# Shaping a nanobody against glutaredoxin

A tyrosine stands near the start of a helix in glutaredoxin, our target, within the Cys-Pro-Tyr-Cys motif typical of these redox proteins. We follow a nanobody modelled against this surface through rounds of mutation. All structures and binding outcomes here come from computational prediction, and none is measured.

Target sequence: MPAIDIYTQPGCPYCIRAVRLLTQKGVPFNEINAPHGTPERAESTSRSGGRTTVPQIFIDNTPIGGCDDLMALERAGRLDTLLGKD

Starting nanobody: QVQLQESGGGLVQAGGSLRLSCAASGTIRKFYYEGWYRQAPGKERELVAGIFDDGETIYADSVKSRFTISRDNAKNTVYLQMNSLKPEDTAVYYCAAARDPDDPLEYWGQGTQVTVSS

A model of the two together, with the target as the first chain:
């Protein structure tokens, strides 16, 4: 089972979209609340190599990117393999 | 240079309907995301509904099935149809938009008041 982390903040539409996709996949994931100015946002920025926005998604500590990156993996048919569902 | 202007707010009785409009003007590129947000006195601003460039929509649980977001690209206008209004829907409603994926919401309207009386 891969470890999945997603950094989010309240009211973030991209976060809602990304969380919806992960929820629809039925895999466990860790949603980390990371508003601006929190240690969690700083952690997200460090782990992503400098991306300051949310969401930021990590699968087995590998940065996937944000919502658009996650959606692109789904459109390409690659997301299920990364999530360990194949 | 991009301006968002809300309209359609007002006073309505509980159970009634309103349709809000958010017209975009200025030097317009296609937005990646447009959404409606609301803020009641003493509360934090909250997401109500949003629509993405590919047509996918999102809704807050408190408004799901009662509110519908739609877009008319020819008019550069996003609509929020609000049905079965409740007093707890009373708030200032703001339109907001982002140009690019995962960008912060850069563009905000001035807001339109919706007041729902019992």
């Amino acid at each position: 089972m891969p470890a999945i982390d997603i950094y989010t903040q309240p009211g973030c539409p991209y976060c809602i979209r990304a969380v919806r996709l992960l929820t629809q996949k039925g895999v466990p994931f860790n949603e980390i609340n990371a508003p601006h100015g929190t240690p969690e946002r700083a952690e997200s920025t460090s782990r992503s190599g400098g991306r300051t926005t949310v969401p930021q998604i990590f699968i087995d500590n590998t940065p996937i990117g944000g919502c658009d990156d996650l959606m692109a993996l789904e459109r390409a048919g690659r997301l299920d393999t990364l999530l360990g569902k194949d | 240079q991009v301006q968002l202007q809300e309209s359609g707010g007002g006073l309505v009785q509980a159970g009634g309907s309103l349709r809000l409009s958010c017209a975009a003007s200025g030097t317009i590129r296609k937005f990646y995301y447009e959404g409606w947000y609301r803020q009641a006195p003493g509360k934090e601003r909250e997401l109500v509904a949003g629509i993405f460039d590919d047509g996918e929509t999102i809704y807050a649980d408190s408004v799901k099935s009662r509110f519908t977001i739609s877009r008319d690209n020819a008019k550069n206008t996003v609509y929020l149809q609000m049905n079965s209004l409740k007093p707890e829907d009373t708030a200032v409603y703001y339109c907001a938009a982002a140009r690019d994926p995962d960008d912060p919401l850069e563009y905000w309207g001035q807001g339109t008041q919706v007041t729902v009386s019992s």

Numbering is sequential along each chain and follows no antibody scheme. The tyrosine is target Y14, which shares its helix with P13, I16, R17 and R20. At the start, binder Y32 and Y33 in CDR1 and F52 and I58 in CDR2 rest against this helix, while binder D54 and E56 form salt bridges to it. CDR3 lies near target Y14 and D68.

Each round is compared with the parent sequence, meaning the best design so far.

## Round 1: F52Y, P101H, D102M and D103V

Think of F52Y in CDR2, with P101H, D102M and D103V in CDR3, as a large predicted downgrade to binding. In the parent, binder F52 lies against target P13, Y14 and R17, binder P101 meets target D68, and binder D103 makes a backbone hydrogen bond to target Y14. The mutant cannot be placed reliably, so we cannot single out a cause. The parent stays.

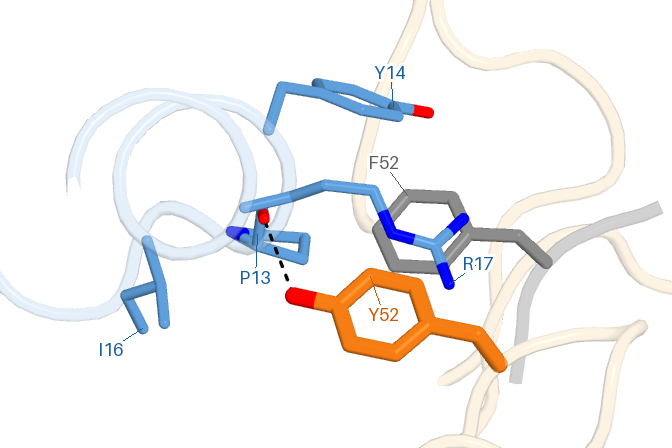
Binder F52Y is shown with the old side chain in gray, the new one in orange, and target P13, Y14, I16 and R17 in blue. In every panel, a dashed line is a polar contact in that particular model; the text follows the consensus of the predictions, so the two can differ.

## Round 2: E56R

Consider E56R in CDR2, which sharply worsens predicted binding. Binder E56 forms salt bridges with target R17 and R20, and with arginine in its place no dependable complex emerges. The likely reason is that a positive side chain now faces two positive partners, turning attraction into repulsion. We keep the parent.

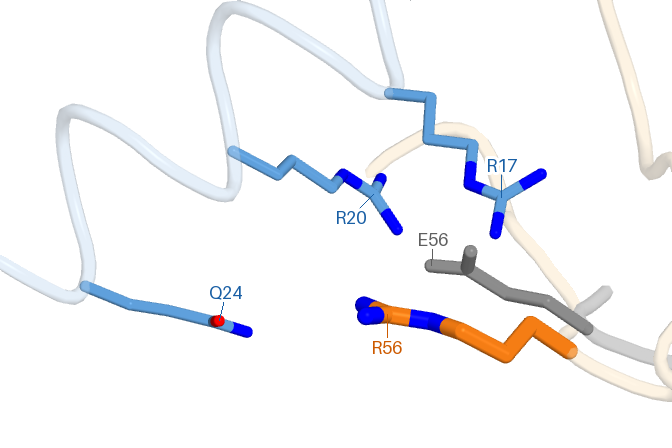
Binder E56R is shown with target R17, R20 and Q24.

## Round 3: D102G

The predicted effect of D102G on binding is neutral. Binder D102, in CDR3, sits near another negative charge, target D69. Glycine removes that pairing and only grazes target Y14. Perhaps the repulsion is mild, or added flexibility offsets its relief. The mutation is not retained.

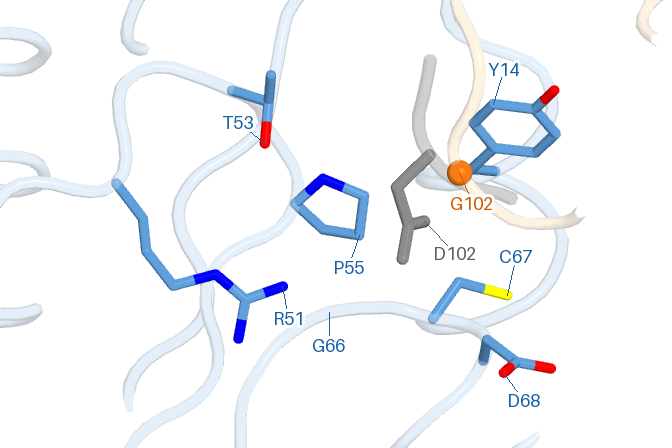
Binder D102G is shown with target residues including Y14, T53 and D68.

## Round 4: D102S

Our model suggests that D102S does not appreciably affect recognition of the target. Serine also removes the charge near target D69, and it brushes target T53. Since it is less flexible than glycine yet fares alike, the aspartate probably costs little in this parent, which remains unchanged.

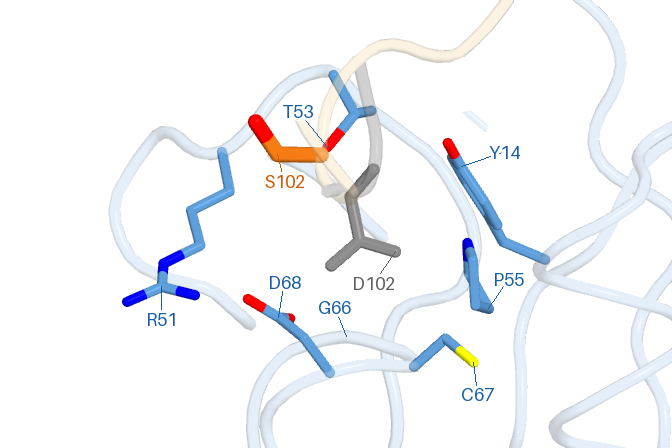
Binder D102S appears among target residues including Y14, T53 and D68.

## Round 5: D54H, E56S and D100N

In terms of predicted binding, the combination of D54H, E56S and D100N makes the binder far inferior to the parent sequence. Binder D54 pairs with target R17, and binder E56 with both R17 and R20, whereas binder D100 only skims target Y14. No trustworthy arrangement is found for the mutant, which is dropped. Lost salt bridges are a plausible cause, though the mutations are not separated.

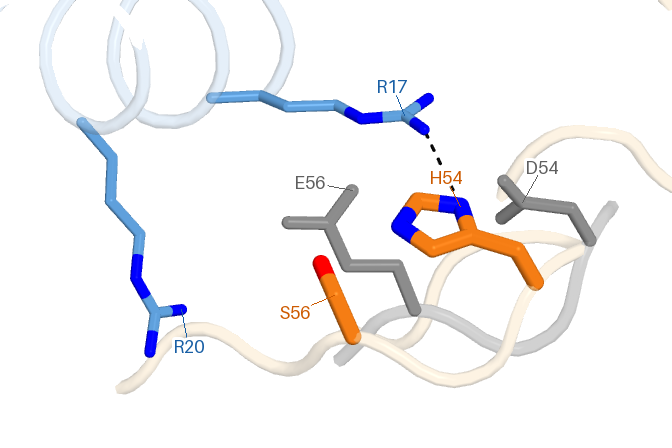
Binder E56S and D54H are shown with target R17 and R20.

## Round 6: F52W, D54Q, E56I and D102Y

Think of F52W, D54Q, E56I and D102Y together as a severe downgrade to modelled binding. Both CDR2 acids facing the target arginines disappear, while binder positions 52 and 102 gain bulk. Either change could hurt, but the complex is too uncertain to reveal new contacts. The parent stands.

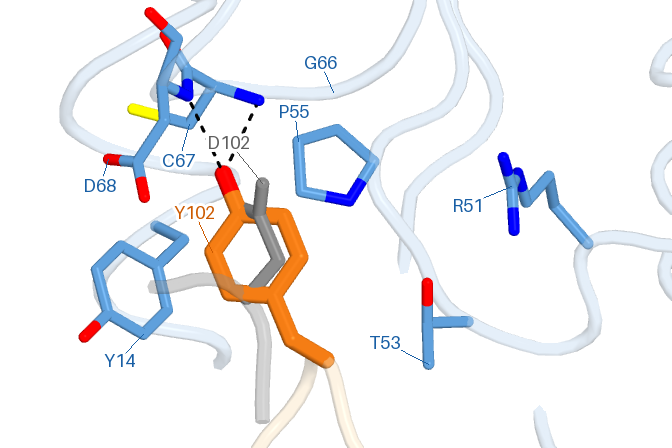
Binder D102Y is shown with target residues including Y14, T53 and D68.

## Round 7: T57Q

Consider T57Q in CDR2, which leaves predicted binding about where it is. Binder T57 makes a backbone hydrogen bond to target R20, and glutamine preserves it. A contact through the main chain can be indifferent to the side chain, which probably explains the tolerance. Threonine stays.

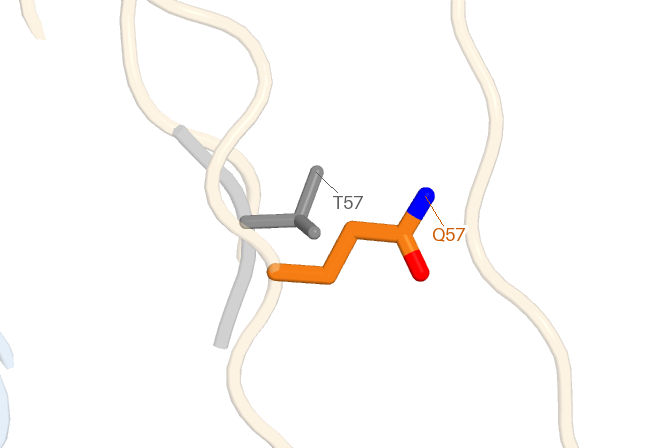
Binder T57Q is shown with no target residue near enough to draw.

## Round 8: E56D

The predicted effect of E56D on binding is favorable. Like glutamate, binder D56 lies against target R17 and forms salt bridges with both R17 and R20, so the contacts alone do not explain the gain. Aspartate is one methylene shorter and may lose less freedom on binding. D56 enters the parent sequence.

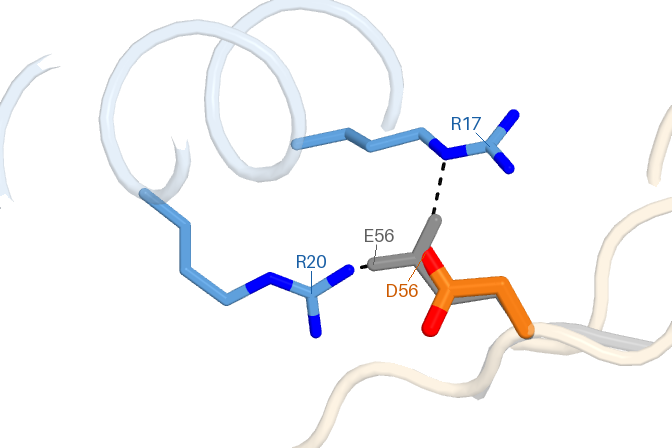
Binder E56D is shown beside target R17 and R20.

## Round 9: F52M

Our model suggests that F52M hinders recognition of the target. Methionine still touches target P13, Y14 and R17, but other contacts shift. Binder Y32 moves its hydrogen bond from target R17 to target D68, binder P101 leaves that aspartate, and binder D103 loses its backbone bond to target Y14. A flexible chain may seat the helix less well than a flat ring. F52 stays.

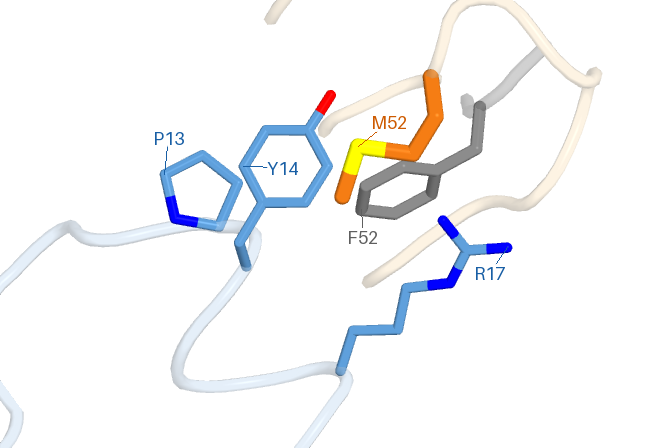
Binder F52M is shown against target P13, Y14 and R17.

## Round 10: Y33F, F52Y and D102L

In terms of computed binding, the set Y33F, F52Y and D102L leaves the binder far below the parent sequence, which we keep. The binder rings at 33 and 52 both contact target P13 and Y14 in the parent, while binder D102 grazes target T53. The mutant has no reliable placement. F52Y also appears in round 1, which makes its added hydroxyl a suspect, but neither round isolates it.

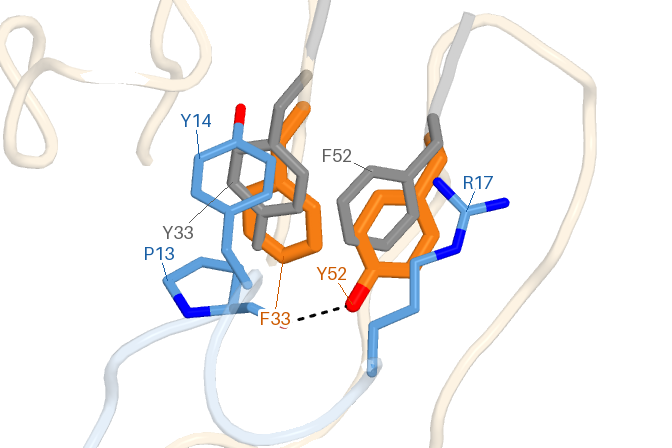
Binder F52Y and Y33F are shown with target P13, Y14 and R17.

## Round 11: Y32K and P104D

Think of Y32K with P104D as a predicted upgrade to binding. Binder Y32 rests on target Y14 and hydrogen-bonds to target R17, whereas lysine merely brushes the tyrosine. Binder P104 has no lasting contact, but aspartate there hydrogen-bonds to target H36.

Nearby, binder P101 moves from target D68 to Y14. Binder D103 trades its backbone bond to target Y14 for one to target Q9, and gains a salt bridge with target R41. These CDR3 contacts may outweigh the CDR1 losses, although the credit belongs to the pair. Both mutations carry forward.

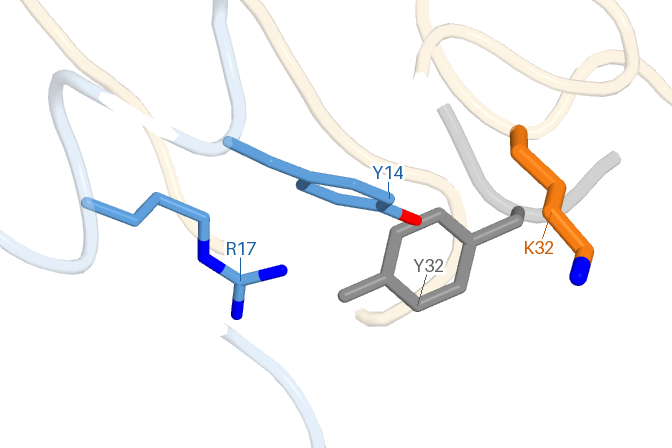
Binder Y32K is shown with target Y14 and R17.

## Round 12: F52W

Consider F52W, which worsens predicted binding. Tryptophan keeps the contacts with target P13, Y14 and R17, and binder K32 even gains a salt bridge to target D68, so the contacts leave the loss unexplained. Taken with methionine, the result suggests that this spot suits the size and shape of phenylalanine, which we retain.

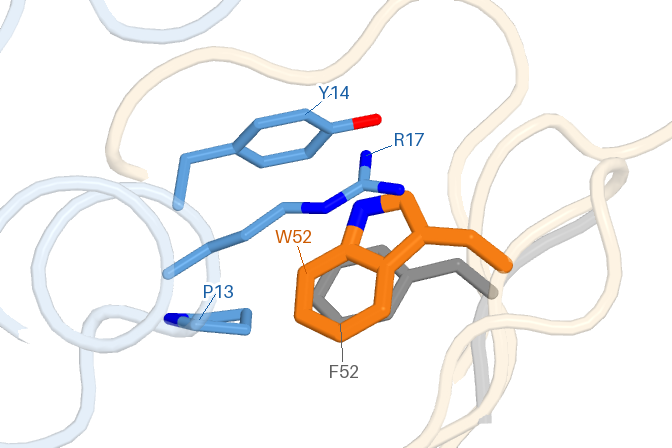
Binder F52W appears beside target P13, Y14 and R17.

## Round 13: D102S

The computed effect of D102S on binding is favorable. In this parent, binder D102 lightly touches target Y14, T53 and V54, and serine keeps only the glancing contact with the tyrosine. No new bond accounts for the gain. The same mutation is neutral in round 4, so its value appears to depend on context, possibly the altered CDR3 contacts or the added acid at binder position 104. S102 joins the parent.

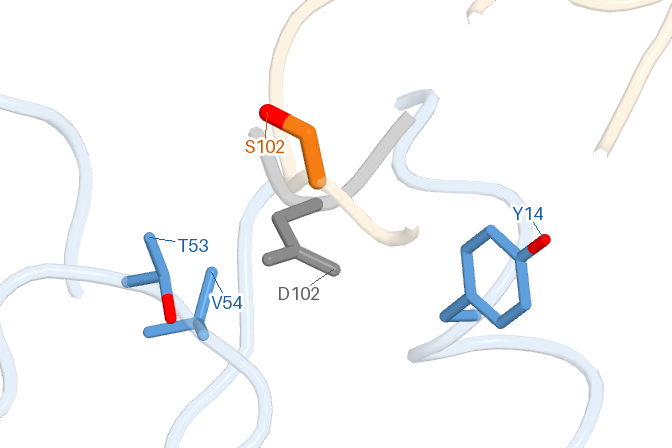
Binder D102S is shown with target Y14, T53 and V54.

## Round 14: Y33T, D56S, D103Y and L105N

Our model suggests that Y33T, D56S, D103Y and L105N together greatly hinder recognition of the target. Binder T33 still meets target P13 and Y14, and binder N105 gives up only a faint contact with target P13. Binder S56 replaces the salt bridges to target R17 and R20 with a hydrogen bond to the former, and binder T57 loses its bond to the latter.

Binder Y103 lies against target C12, Y14, V54 and P55 but forfeits the salt bridge to target R41. The lost charge pairs probably outweigh the new packing. All four mutations are discarded.

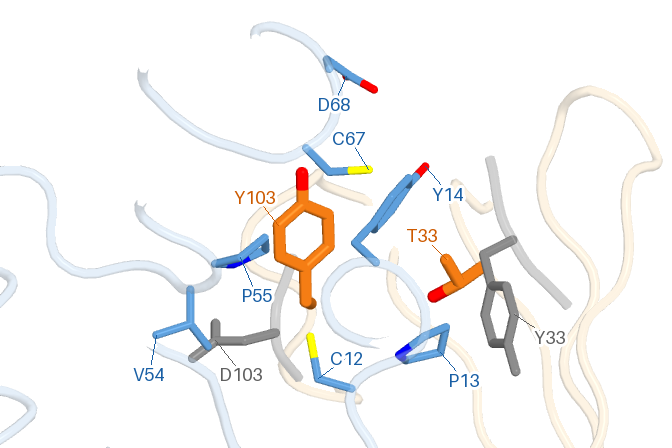
Binder D103Y and Y33T are shown with target residues including C12, P13, Y14, V54 and P55.

## Round 15: D56N

In terms of predicted binding, D56N makes the binder inferior to the parent sequence. Asparagine has nearly the shape of aspartate without the charge. It still lies against target R17 and hydrogen-bonds to target R20, but the salt bridges vanish. A new contact between binder P101 and target D68 does not appear to compensate. This comparison points to the charge itself as valuable, and D56 stays.

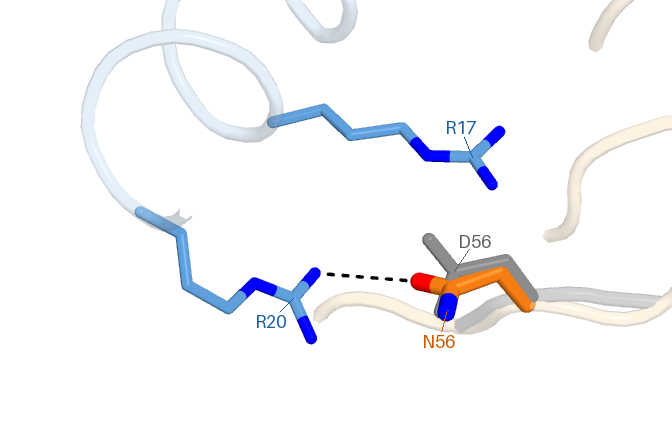
Binder D56N is shown with target R17 and R20.

## Round 16: F31I, Y33W, R99L and D100T

Think of F31I, Y33W, R99L and D100T as an expected upgrade to binding. Binder positions 31 and 99 have no persistent target contact before or after. Binder W33 rests on target P13 but gives up target Y14, which binder T100 now grazes.

Elsewhere, binder Y37, P101 and S102 gain packing against target G11, D68 and T53, respectively. Binder D103 loses its backbone bond to target Q9, and binder D104 its bonds to target Q9 and H36. Broader packing may explain the gain, but no mutation is isolated. All four carry forward.

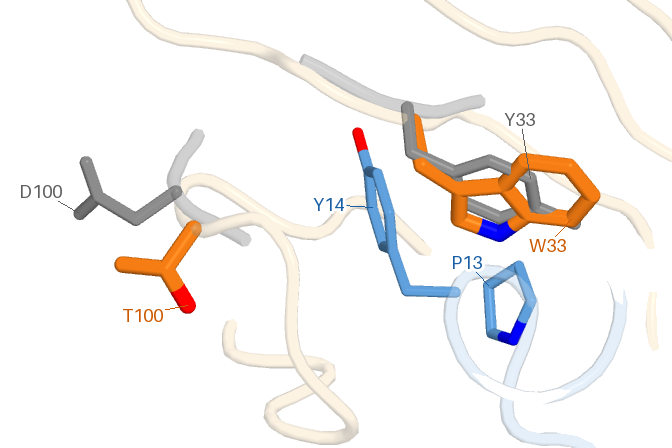
Binder Y33W and D100T are shown with target P13 and Y14.

## Round 17: A98L, P101S and L105P

Consider A98L, P101S and L105P in CDR3, which together improve predicted binding. Binder A98 makes no stable contact, whereas leucine reaches target P13 and Y14. Binder S101 stays against target Y14 and hydrogen-bonds to target D68, where proline only packs. Binder P105 gives up a slight touch on target G11.

Binder L47, in the framework, now settles against target G11, P13 and I16. Binder K32, S102 and D103 each lose a contact, with target Y14, T53 and Q9 respectively. Fuller nonpolar cover around target P13 and the serine's bond may both help. All three mutations are kept.

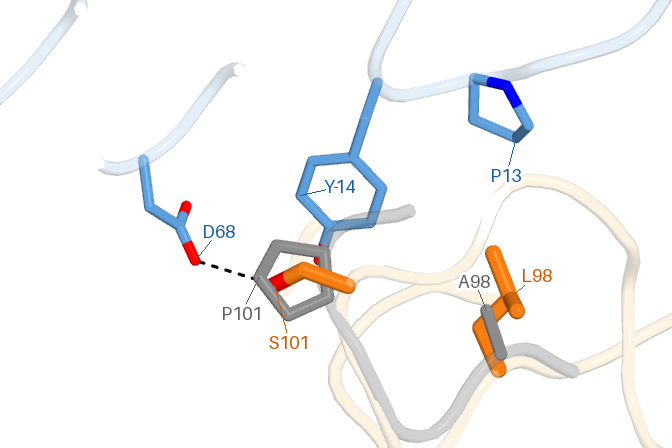
Binder P101S and A98L are shown with target P13, Y14 and D68.

## The resulting design

The design from round 17 is the best overall, with predicted binding far better than at the start. It carries F31I, Y32K, Y33W, E56D, A98L, R99L, D100T, P101S, D102S, P104D and L105P.

Final nanobody: QVQLQESGGGLVQAGGSLRLSCAASGTIRKIKWEGWYRQAPGKERELVAGIFDDGDTIYADSVKSRFTISRDNAKNTVYLQMNSLKPEDTAVYYCAALLTSSDDPEYWGQGTQVTVSS

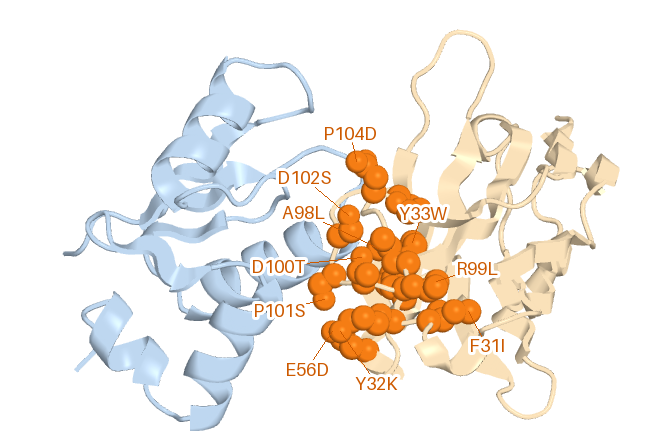
The whole final complex is shown with the target in pale blue, the binder in pale orange, and side chains that differ from the start as orange spheres.

## What this target wants from a binder

First, the predictions favor nonpolar cover around target P13, Y14 and I16, supplied by binder W33, L47, F52, I58 and L98, with binder Y37 alongside at target G11. Phenylalanine is the preferred residue among those tried at binder position 52.

Second, they favor acids at binder positions 54 and 56, facing target R17 and R20. The evidence is most direct at 56, where aspartate does better than glutamate or asparagine. Binder position 57 contributes through its backbone and tolerates glutamine.

Third, they favor a polar stretch in CDR3. In the final model, binder D103 pairs with target R41 and hydrogen-bonds to the backbone of target V54. Binder D104 again bonds to target Q9 and H36, and binder S101 to target D68. Serine suits binder position 102 in this setting.

The predictions argue against neutralizing or reversing the charge at binder position 56, and against methionine or tryptophan at 52. Tyrosine at 52 and removal of the acids at 54 or 103 also deserve caution, although those changes occur only alongside other mutations.